Mutating an antibody Fv against a bacterial DUF5666 domain-containing protein

Target, the DUF5666 domain-containing protein: MKRLQGVITFKDIGRGTWEFLSKDGQRYEIVGGDESLYQDGQQVTIRGNILKDAMSAGNIGPIFEVQSIED

Starting Fv, with heavy chain (HC) and light chain (LC) each numbered sequentially: VH: EVQLVESGGGLVKPGGSLKLSCAASGFTFSKYDMSWVRQTPEKRLEWVATIRAYLGRTYYPDSVKGRFTISRDNAKNSLYLQMSSLRSEDTAMYYCAREYPPASIYRGMQYWGQGTSVTVSS VL: EIVLTQSPALMAASPGEKVTITCSVSLSVSTRYFFWYQQKSETSPKPWIYGASKLASGVPVRFSGSGSGTSYSLTISSMEAEDAATYYCQQSQTYPMTFGGGTKLEIK

Modelled complex:
Amino acid sequence: MKRLQGVITFKDIGRGTWEFLSKDGQRYEIVGGDESLYQDGQQVTIRGNILKDAMSAGNIGPIFEVQSIED
Amino acid sequence: EVQLVESGGGLVKPGGSLKLSCAASGFTFSKYDMSWVRQTPEKRLEWVATIRAYLGRTYYPDSVKGRFTISRDNAKNSLYLQMSSLRSEDTAMYYCAREYPPASIYRGMQYWGQGTSVTVSS
Amino acid sequence: EIVLTQSPALMAASPGEKVTITCSVSLSVSTRYFFWYQQKSETSPKPWIYGASKLASGVPVRFSGSGSGTSYSLTISSMEAEDAATYYCQQSQTYPMTFGGGTKLEIK
């Protein structure tokens, strides 16, 4: 299970996609977690896992499935 | 349980207008992307419109763009499809559909209503 | 526009037979955006298989889905009378979202 800090941004690509820009500069598409997570510009710390066999919309980067949000 | 109930279908002449409604219950309506899908007399399924929960953006195939307008009223848990300049090829059963949750990796039609029939005939 | 071509358009199977329905896709589609629906006479379509291979709630385990990219299939390991229906594939990866033409499955 990985821990990431960064910013969530909505991207109007494909069917609509949520991007997470980690502090280390890596971009992810995010899925899962509580619906309160999905707010454009929100800064959060998330925990979860990278999905290995799914491709992100618009070549954002790896898909990160959120399991929990840190306060 | 999730329920979607369409209404407003009927018989209309070519060039006419009709407004469809879909009453939603059993879930937090404002959180979900919603779509209209129609089924022609030949049993083909055609996507007609989508309205997003986020910012209310709308999407249409070329076949209806400029003639159909999808809208939602989150306070009334209602989805609408305003149809104008109707043509015979718009004759179909019109279904209201709820997509998978916004957090889902999946983006298909998770729940469908019973449909409302639209016939465009002179 | 991504075109989905189902085969066969119509088939019949006896109770106990294995059934396979195919869906060809004109451009590669990720499995997360690929779906099957079941529709019986006079009813609306129901979600049946999502993400290409996962069974929707209440779907019997005799159903399975497989495939990736441009080739997908729905399989019934042993046909039962209640499985008679029309099955549609769908992609939701890009707008316009598109459906296959349907496969009508009848019981012999």

All structures and binding outcomes here are computed predictions, and none comes from an assay.

1. After mutating HC tyrosine 32 to phenylalanine and LC tyrosine 95 to arginine, does predicted binding go down? Yes, sharply, so the starting design remains the incumbent. HC Tyr32 has no stable contact to lose, but LC Tyr95, in CDR-L3, lies against target Arg15 and hydrogen-bonds to it. An arginine there may repel Arg15, although the mutant cannot be placed reliably enough to tell.

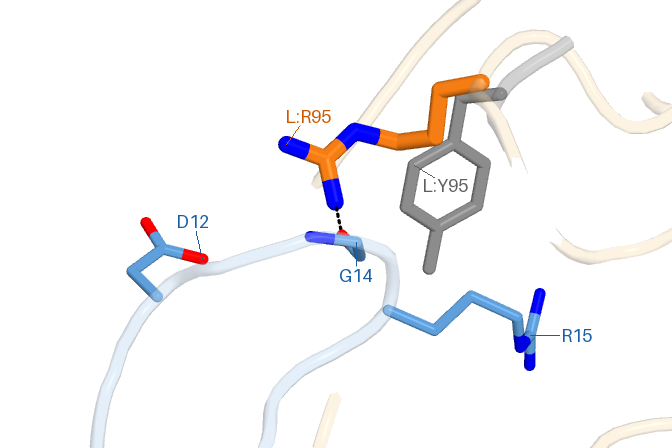
LC tyrosine 95 to arginine near target Asp12, Gly14 and Arg15, with the old side chain gray, the new one orange and target residues blue. Dashes in these pictures mark polar contacts in a single prediction; the description keeps to bonds found in a majority of the models.

2. What do HC lysine 31 to arginine, tyrosine 54 to glutamine and arginine 107 to lysine do to predicted affinity? They raise it, and this mutant becomes the incumbent. In CDR-H1, Arg31 extends its contact from target Glu35 to Ser36. In CDR-H2, Gln54 keeps target Phe10 and Trp18 but lets go of Asp40. In CDR-H3, Lys107 still touches target Arg15, giving up hydrogen bonds to Arg15 and Gly16 but also a close approach of like charges. That relief may help, though no mutation can be credited alone.

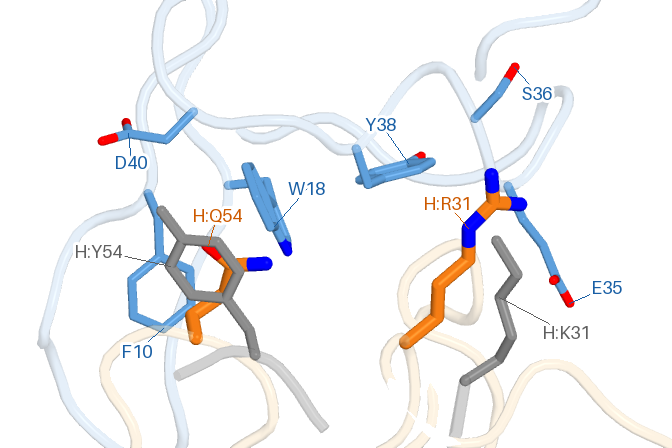
HC tyrosine 54 to glutamine and lysine 31 to arginine, with target Phe10, Trp18, Glu35, Ser36 and Asp40.

3. Is the modelled interaction likely to be reinforced by HC arginine 57 to histidine, LC serine 92 to aspartate and LC tyrosine 95 to glutamate? No, it is likely undermined, and the incumbent stays. Both new acids form salt bridges with target Arg15, but the tyrosine ring is gone and LC Met97 loses touch with that arginine. HC His57 offers target Asp12 a hydrogen bond in place of a salt bridge. The added charge pairing apparently fails to cover these losses.

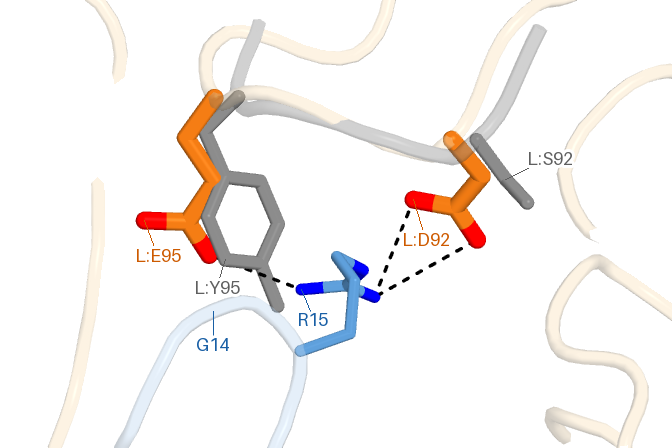
LC tyrosine 95 to glutamate and serine 92 to aspartate, with target Gly14 and Arg15.

4. Do HC tyrosine 32 to arginine, HC lysine 107 to tryptophan and LC methionine 97 to aspartate do anything to predicted binding? Yes, they weaken it greatly, and none is kept. In the incumbent, HC Tyr32 hydrogen-bonds to target Glu35, while HC Lys107 and LC Met97 flank target Arg15. A bulky ring and a partly buried acid could disrupt that pocket, but with no dependable model of the complex this is conjecture.

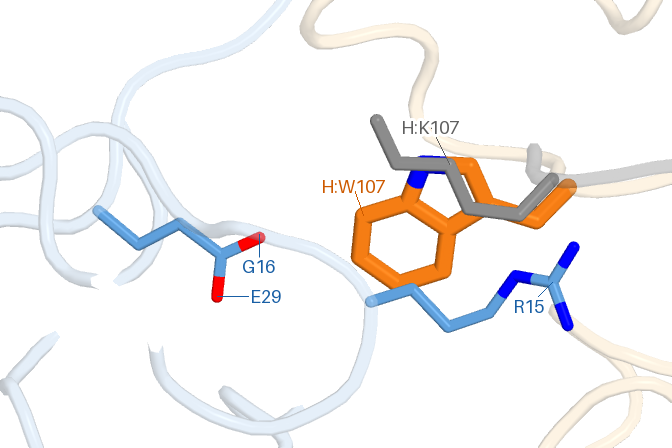
HC lysine 107 to tryptophan, with target Arg15, Gly16 and Glu29.

5. With HC proline 102 to leucine and lysine 107 to glutamate, does predicted binding drop? Yes, steeply, and the incumbent holds. HC Pro102 rests on target Tyr38 and may also fix the shape of CDR-H3, which leucine would loosen. Glutamate looks like a natural partner for target Arg15, yet the mutant finds no convincing binding position, leaving the cause open.

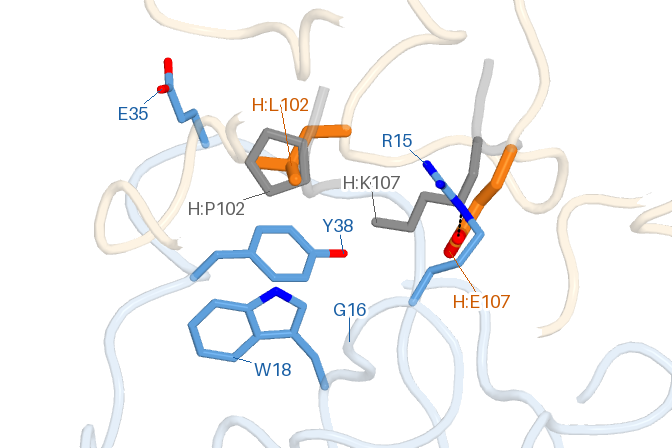
HC lysine 107 to glutamate and proline 102 to leucine, with target Arg15, Glu35 and Tyr38.

6. How do HC arginine 31 to lysine and aspartate 33 to arginine affect computed affinity? They reduce it, so both are dropped. Lys31 fails to hold Arg31's contacts with target Glu35 and Ser36. HC Asp33 only grazes target Arg15; its replacement hydrogen-bonds to that residue's backbone but brings positive charge close to its side chain. HC Lys107 also slips off Arg15. Repulsion and lost contact could both contribute.

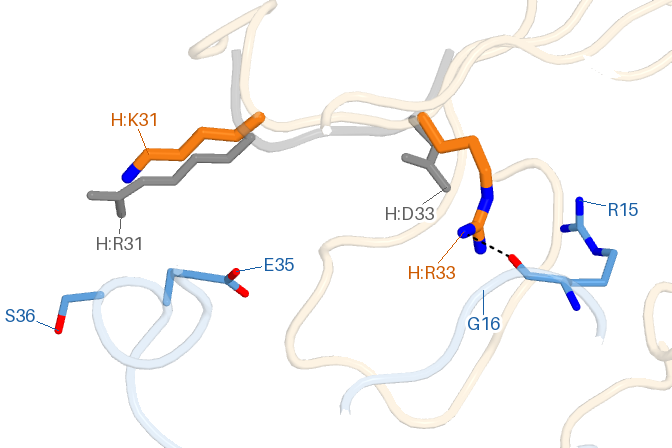
HC arginine 31 to lysine and aspartate 33 to arginine, with target Arg15, Glu35 and Ser36.

7. Is HC arginine 52 to tyrosine likely to reinforce the predicted interaction? Yes, and it gives a new incumbent. This CDR-H2 arginine touches target Phe10, forms a salt bridge with Asp12 and hydrogen-bonds to the Gly14 backbone. Tyrosine keeps Phe10, adds Gly16 and bonds to the Arg15 backbone instead. As the only mutation, it earns the credit: a neutral ring fitted against this loop seems worth more than the salt bridge.

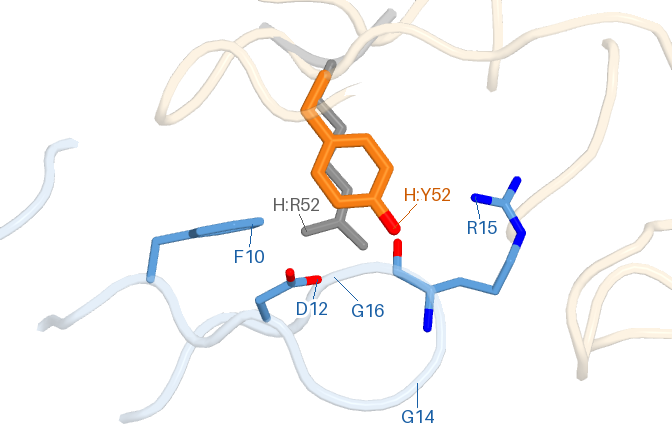
HC arginine 52 to tyrosine, with target Phe10, Asp12, Gly14, Arg15 and Gly16.

8. Do HC isoleucine 105 to leucine and LC serine 30 to tyrosine change modelled binding at all? Yes, they strengthen it, and both pass into the incumbent. In CDR-H3, Ile105 touches target Val31, whereas leucine reaches the nonpolar Leu51, Ala54 and Ile63. In CDR-L1, Ser30 has no lasting contact, whereas tyrosine covers target Met55 and Ser56. LC Tyr33 and Gln93 also meet target Ala57. Broader coverage of this largely hydrophobic patch plausibly explains the gain.

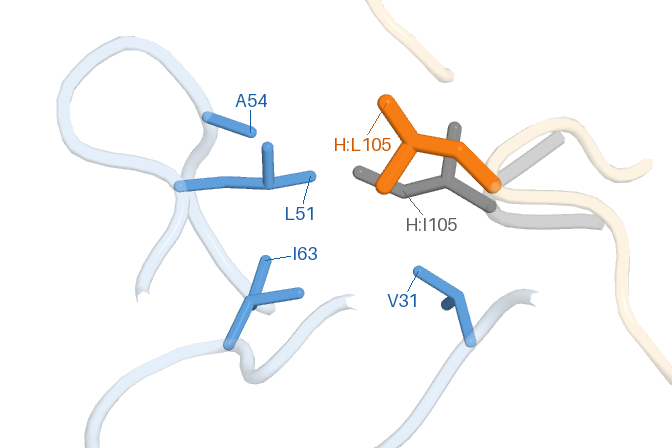
HC isoleucine 105 to leucine, with target Val31, Leu51, Ala54 and Ile63.

9. After HC lysine 107 to proline, LC serine 92 to tyrosine and LC tyrosine 95 to lysine, does predicted binding go down? Yes, a long way, and the incumbent stands. HC Pro107 and LC Tyr92 both touch target Arg15, but the backbone hydrogen bond from LC position 92 disappears. LC Lys95 leaves Arg15 for a salt bridge with target Asp12 and a bond to the Gly14 backbone. HC contacts with target Phe10 and Gly32 are also lost, suggesting a disturbance well beyond the Arg15 pocket.

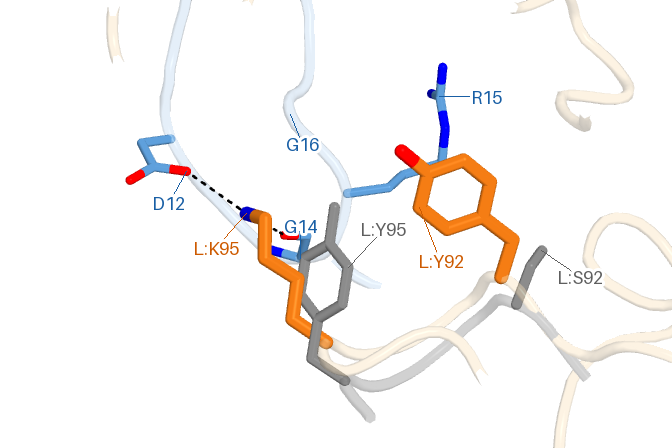
LC tyrosine 95 to lysine and serine 92 to tyrosine, with target Asp12, Gly14 and Arg15.

10. What does HC leucine 55 to valine do to predicted affinity? It lowers it, so leucine stays. Both side chains touch target Phe10 from CDR-H2, and the contacts alone do not explain the difference. The shorter valine may simply cover the ring less well.

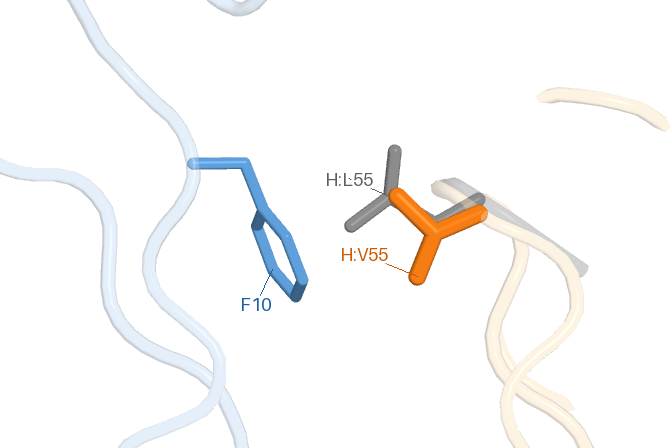
HC leucine 55 to valine, with target Phe10.

11. Are LC tyrosine 30 to glycine and tyrosine 95 to leucine likely to reinforce the modelled interaction? No, they likely undermine it badly, and neither is carried forward. Gly30 abandons target Met55 and Ser56. Leu95 still touches target Arg15 but has no aromatic face to offer its charged group. HC Arg57, Ala103 and Leu105 lose packing against target Asp12, Gly32 and Ala54 respectively, although Ala103 picks up Trp18.

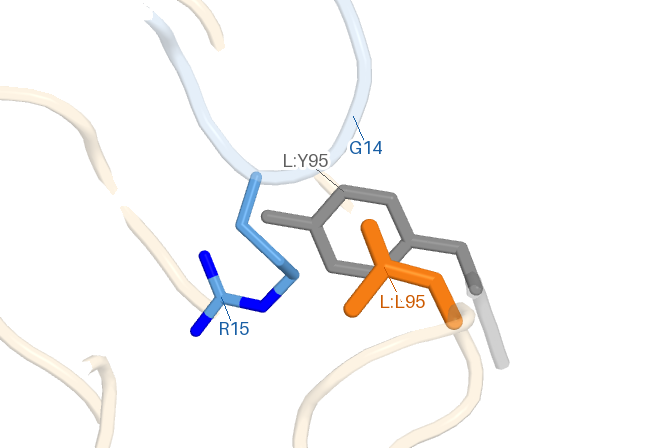
LC tyrosine 95 to leucine, with target Gly14 and Arg15.

12. Do HC proline 101 to serine and alanine 103 to serine do anything to predicted binding? Yes, they strengthen it, and this mutant takes over as incumbent. HC position 101 only brushes target Glu35 either way. HC Ser103 keeps alanine's backbone hydrogen bond with target Gly32 and its fit against Gly32 and Tyr38. Contacts with target Ile63 and Ala57 actually fade, so the contacts do not account for the gain. CDR-H3 may adopt its bound shape more easily.

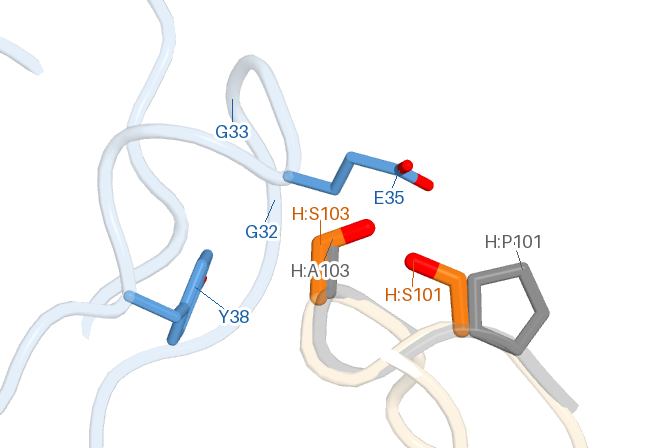
HC alanine 103 to serine and proline 101 to serine, with target Gly32, Glu35 and Tyr38.

13. Does predicted binding fall after HC tyrosine 52 to lysine? Yes, it falls, and tyrosine is retained. Lysine keeps the hydrogen bond to the target's Arg15 backbone but loses Phe10 and Gly16. Other HC contacts with target Phe10, Glu35 and Arg15 lapse, while contacts with Ile63 and Ala57 return. With arginine also outdone here, the site appears to prefer a ring to a flexible cation.

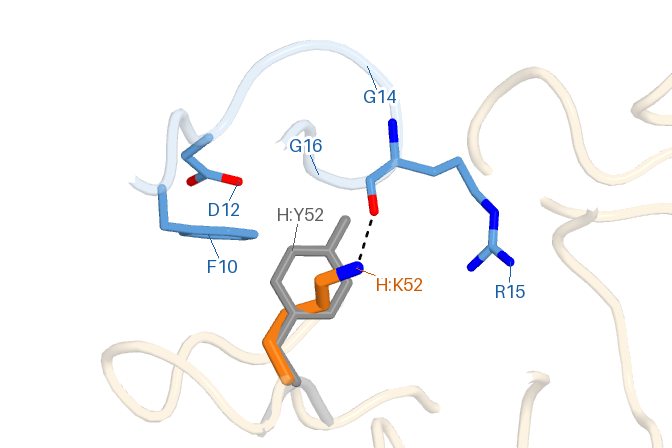
HC tyrosine 52 to lysine, with target Phe10, Arg15 and Gly16.

14. What do HC glutamine 54 to tyrosine and tyrosine 59 to histidine do to computed affinity? They reduce it, leaving the incumbent in place. Tyr54 keeps target Phe10 and Trp18 and adds a hydrogen bond to Asp40, while His59 preserves the bond to target Asp12. However, HC Leu55 comes off target Phe10, and HC Tyr32 and Pro102 no longer lie against target Glu35. The local gain may cost fit elsewhere.

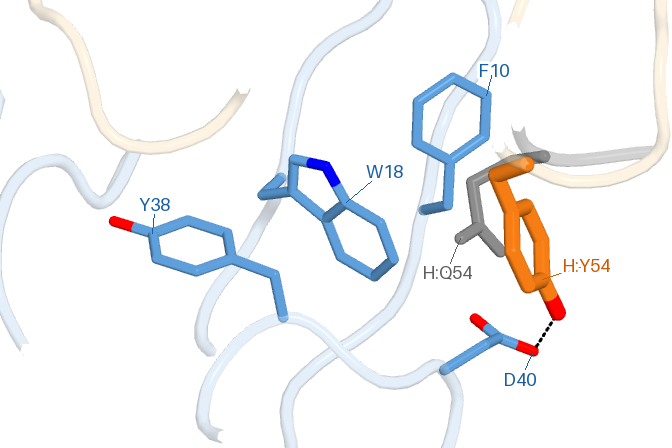
HC glutamine 54 to tyrosine, with target Phe10, Trp18, Tyr38 and Asp40.

15. Is the predicted interaction likely to be reinforced by HC tyrosine 59 to asparagine? No, it is likely weakened, and the mutation is discarded. Tyr59 hydrogen-bonds from CDR-H2 to target Asp12. Asparagine can also donate a hydrogen bond, but it makes no persistent contact, probably because it is too short.

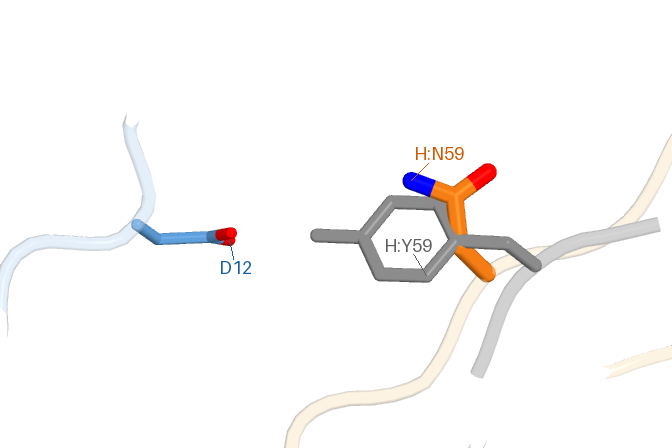
HC tyrosine 59 to asparagine, with target Asp12.

16. Does LC tyrosine 30 to valine affect modelled binding at all? Yes, it weakens it, and the incumbent is unchanged. Tyrosine lies against target Met55, which valine hardly reaches. Together with the serine and glycine variants, this suggests that the position needs size as well as a nonpolar surface.

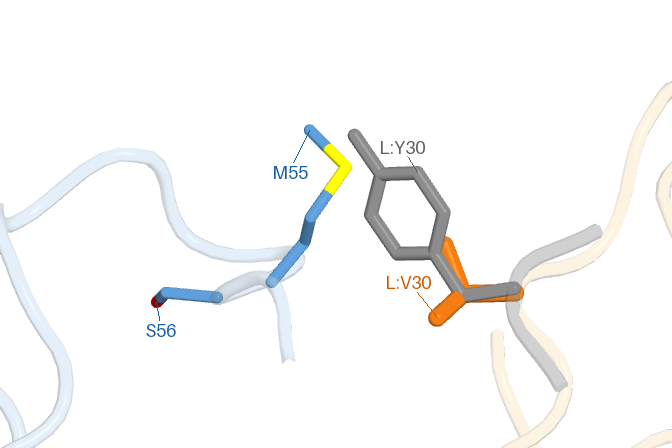
LC tyrosine 30 to valine, with target Met55 and Ser56.

The best design overall is mutant 12, with a confidently modelled interface and predicted binding far better than at the start. It carries HC Arg31, Tyr52, Gln54, Ser101, Ser103, Leu105 and Lys107, plus LC Tyr30.

Final sequence: VH: EVQLVESGGGLVKPGGSLKLSCAASGFTFSRYDMSWVRQTPEKRLEWVATIYAQLGRTYYPDSVKGRFTISRDNAKNSLYLQMSSLRSEDTAMYYCAREYSPSSLYKGMQYWGQGTSVTVSS VL: EIVLTQSPALMAASPGEKVTITCSVSLSVYTRYFFWYQQKSETSPKPWIYGASKLASGVPVRFSGSGSGTSYSLTISSMEAEDAATYYCQQSQTYPMTFGGGTKLEIK

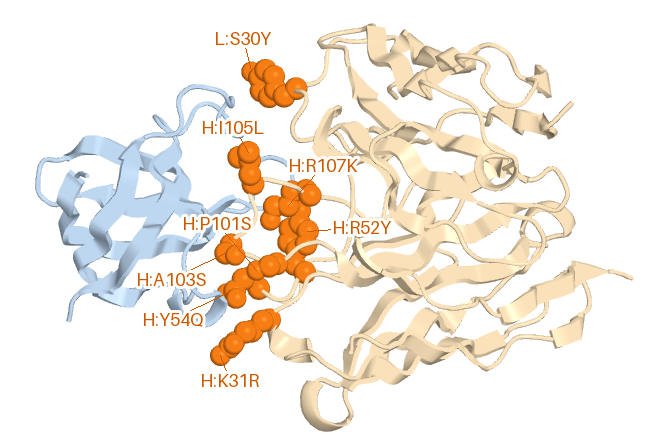
The whole final complex, with the target pale blue, the binder pale orange and side chains that differ from the start as orange spheres.

The predictions favor enclosing target Arg15 with HC Glu99 as its salt-bridge partner and LC Tyr95, LC Met97 and HC Lys107 around it. Every mutant that replaces any of the last three fares worse, though always alongside other mutations. Around target Phe10, Gly16 and Trp18, they favor an aromatic ring at HC 52, leucine at HC 55 and, less certainly, glutamine at HC 54.

The target's acids are best met by long side chains: HC Arg57 and Tyr59 for Asp12, HC Arg31 and Tyr32 for Glu35, and LC Arg32 for Glu29. HC Pro102 and a small residue at HC 103 suit target Tyr38 and Gly32, while HC Leu105 and a large ring at LC 30 cover target Val31, Ala54 and Met55.

The predictions argue against shortening HC 55, HC 59 or LC 30, placing a cation at HC 52, or crowding more charge of either sign around target Arg15. A new salt bridge is no guarantee of better predicted binding when it displaces a well-fitted ring.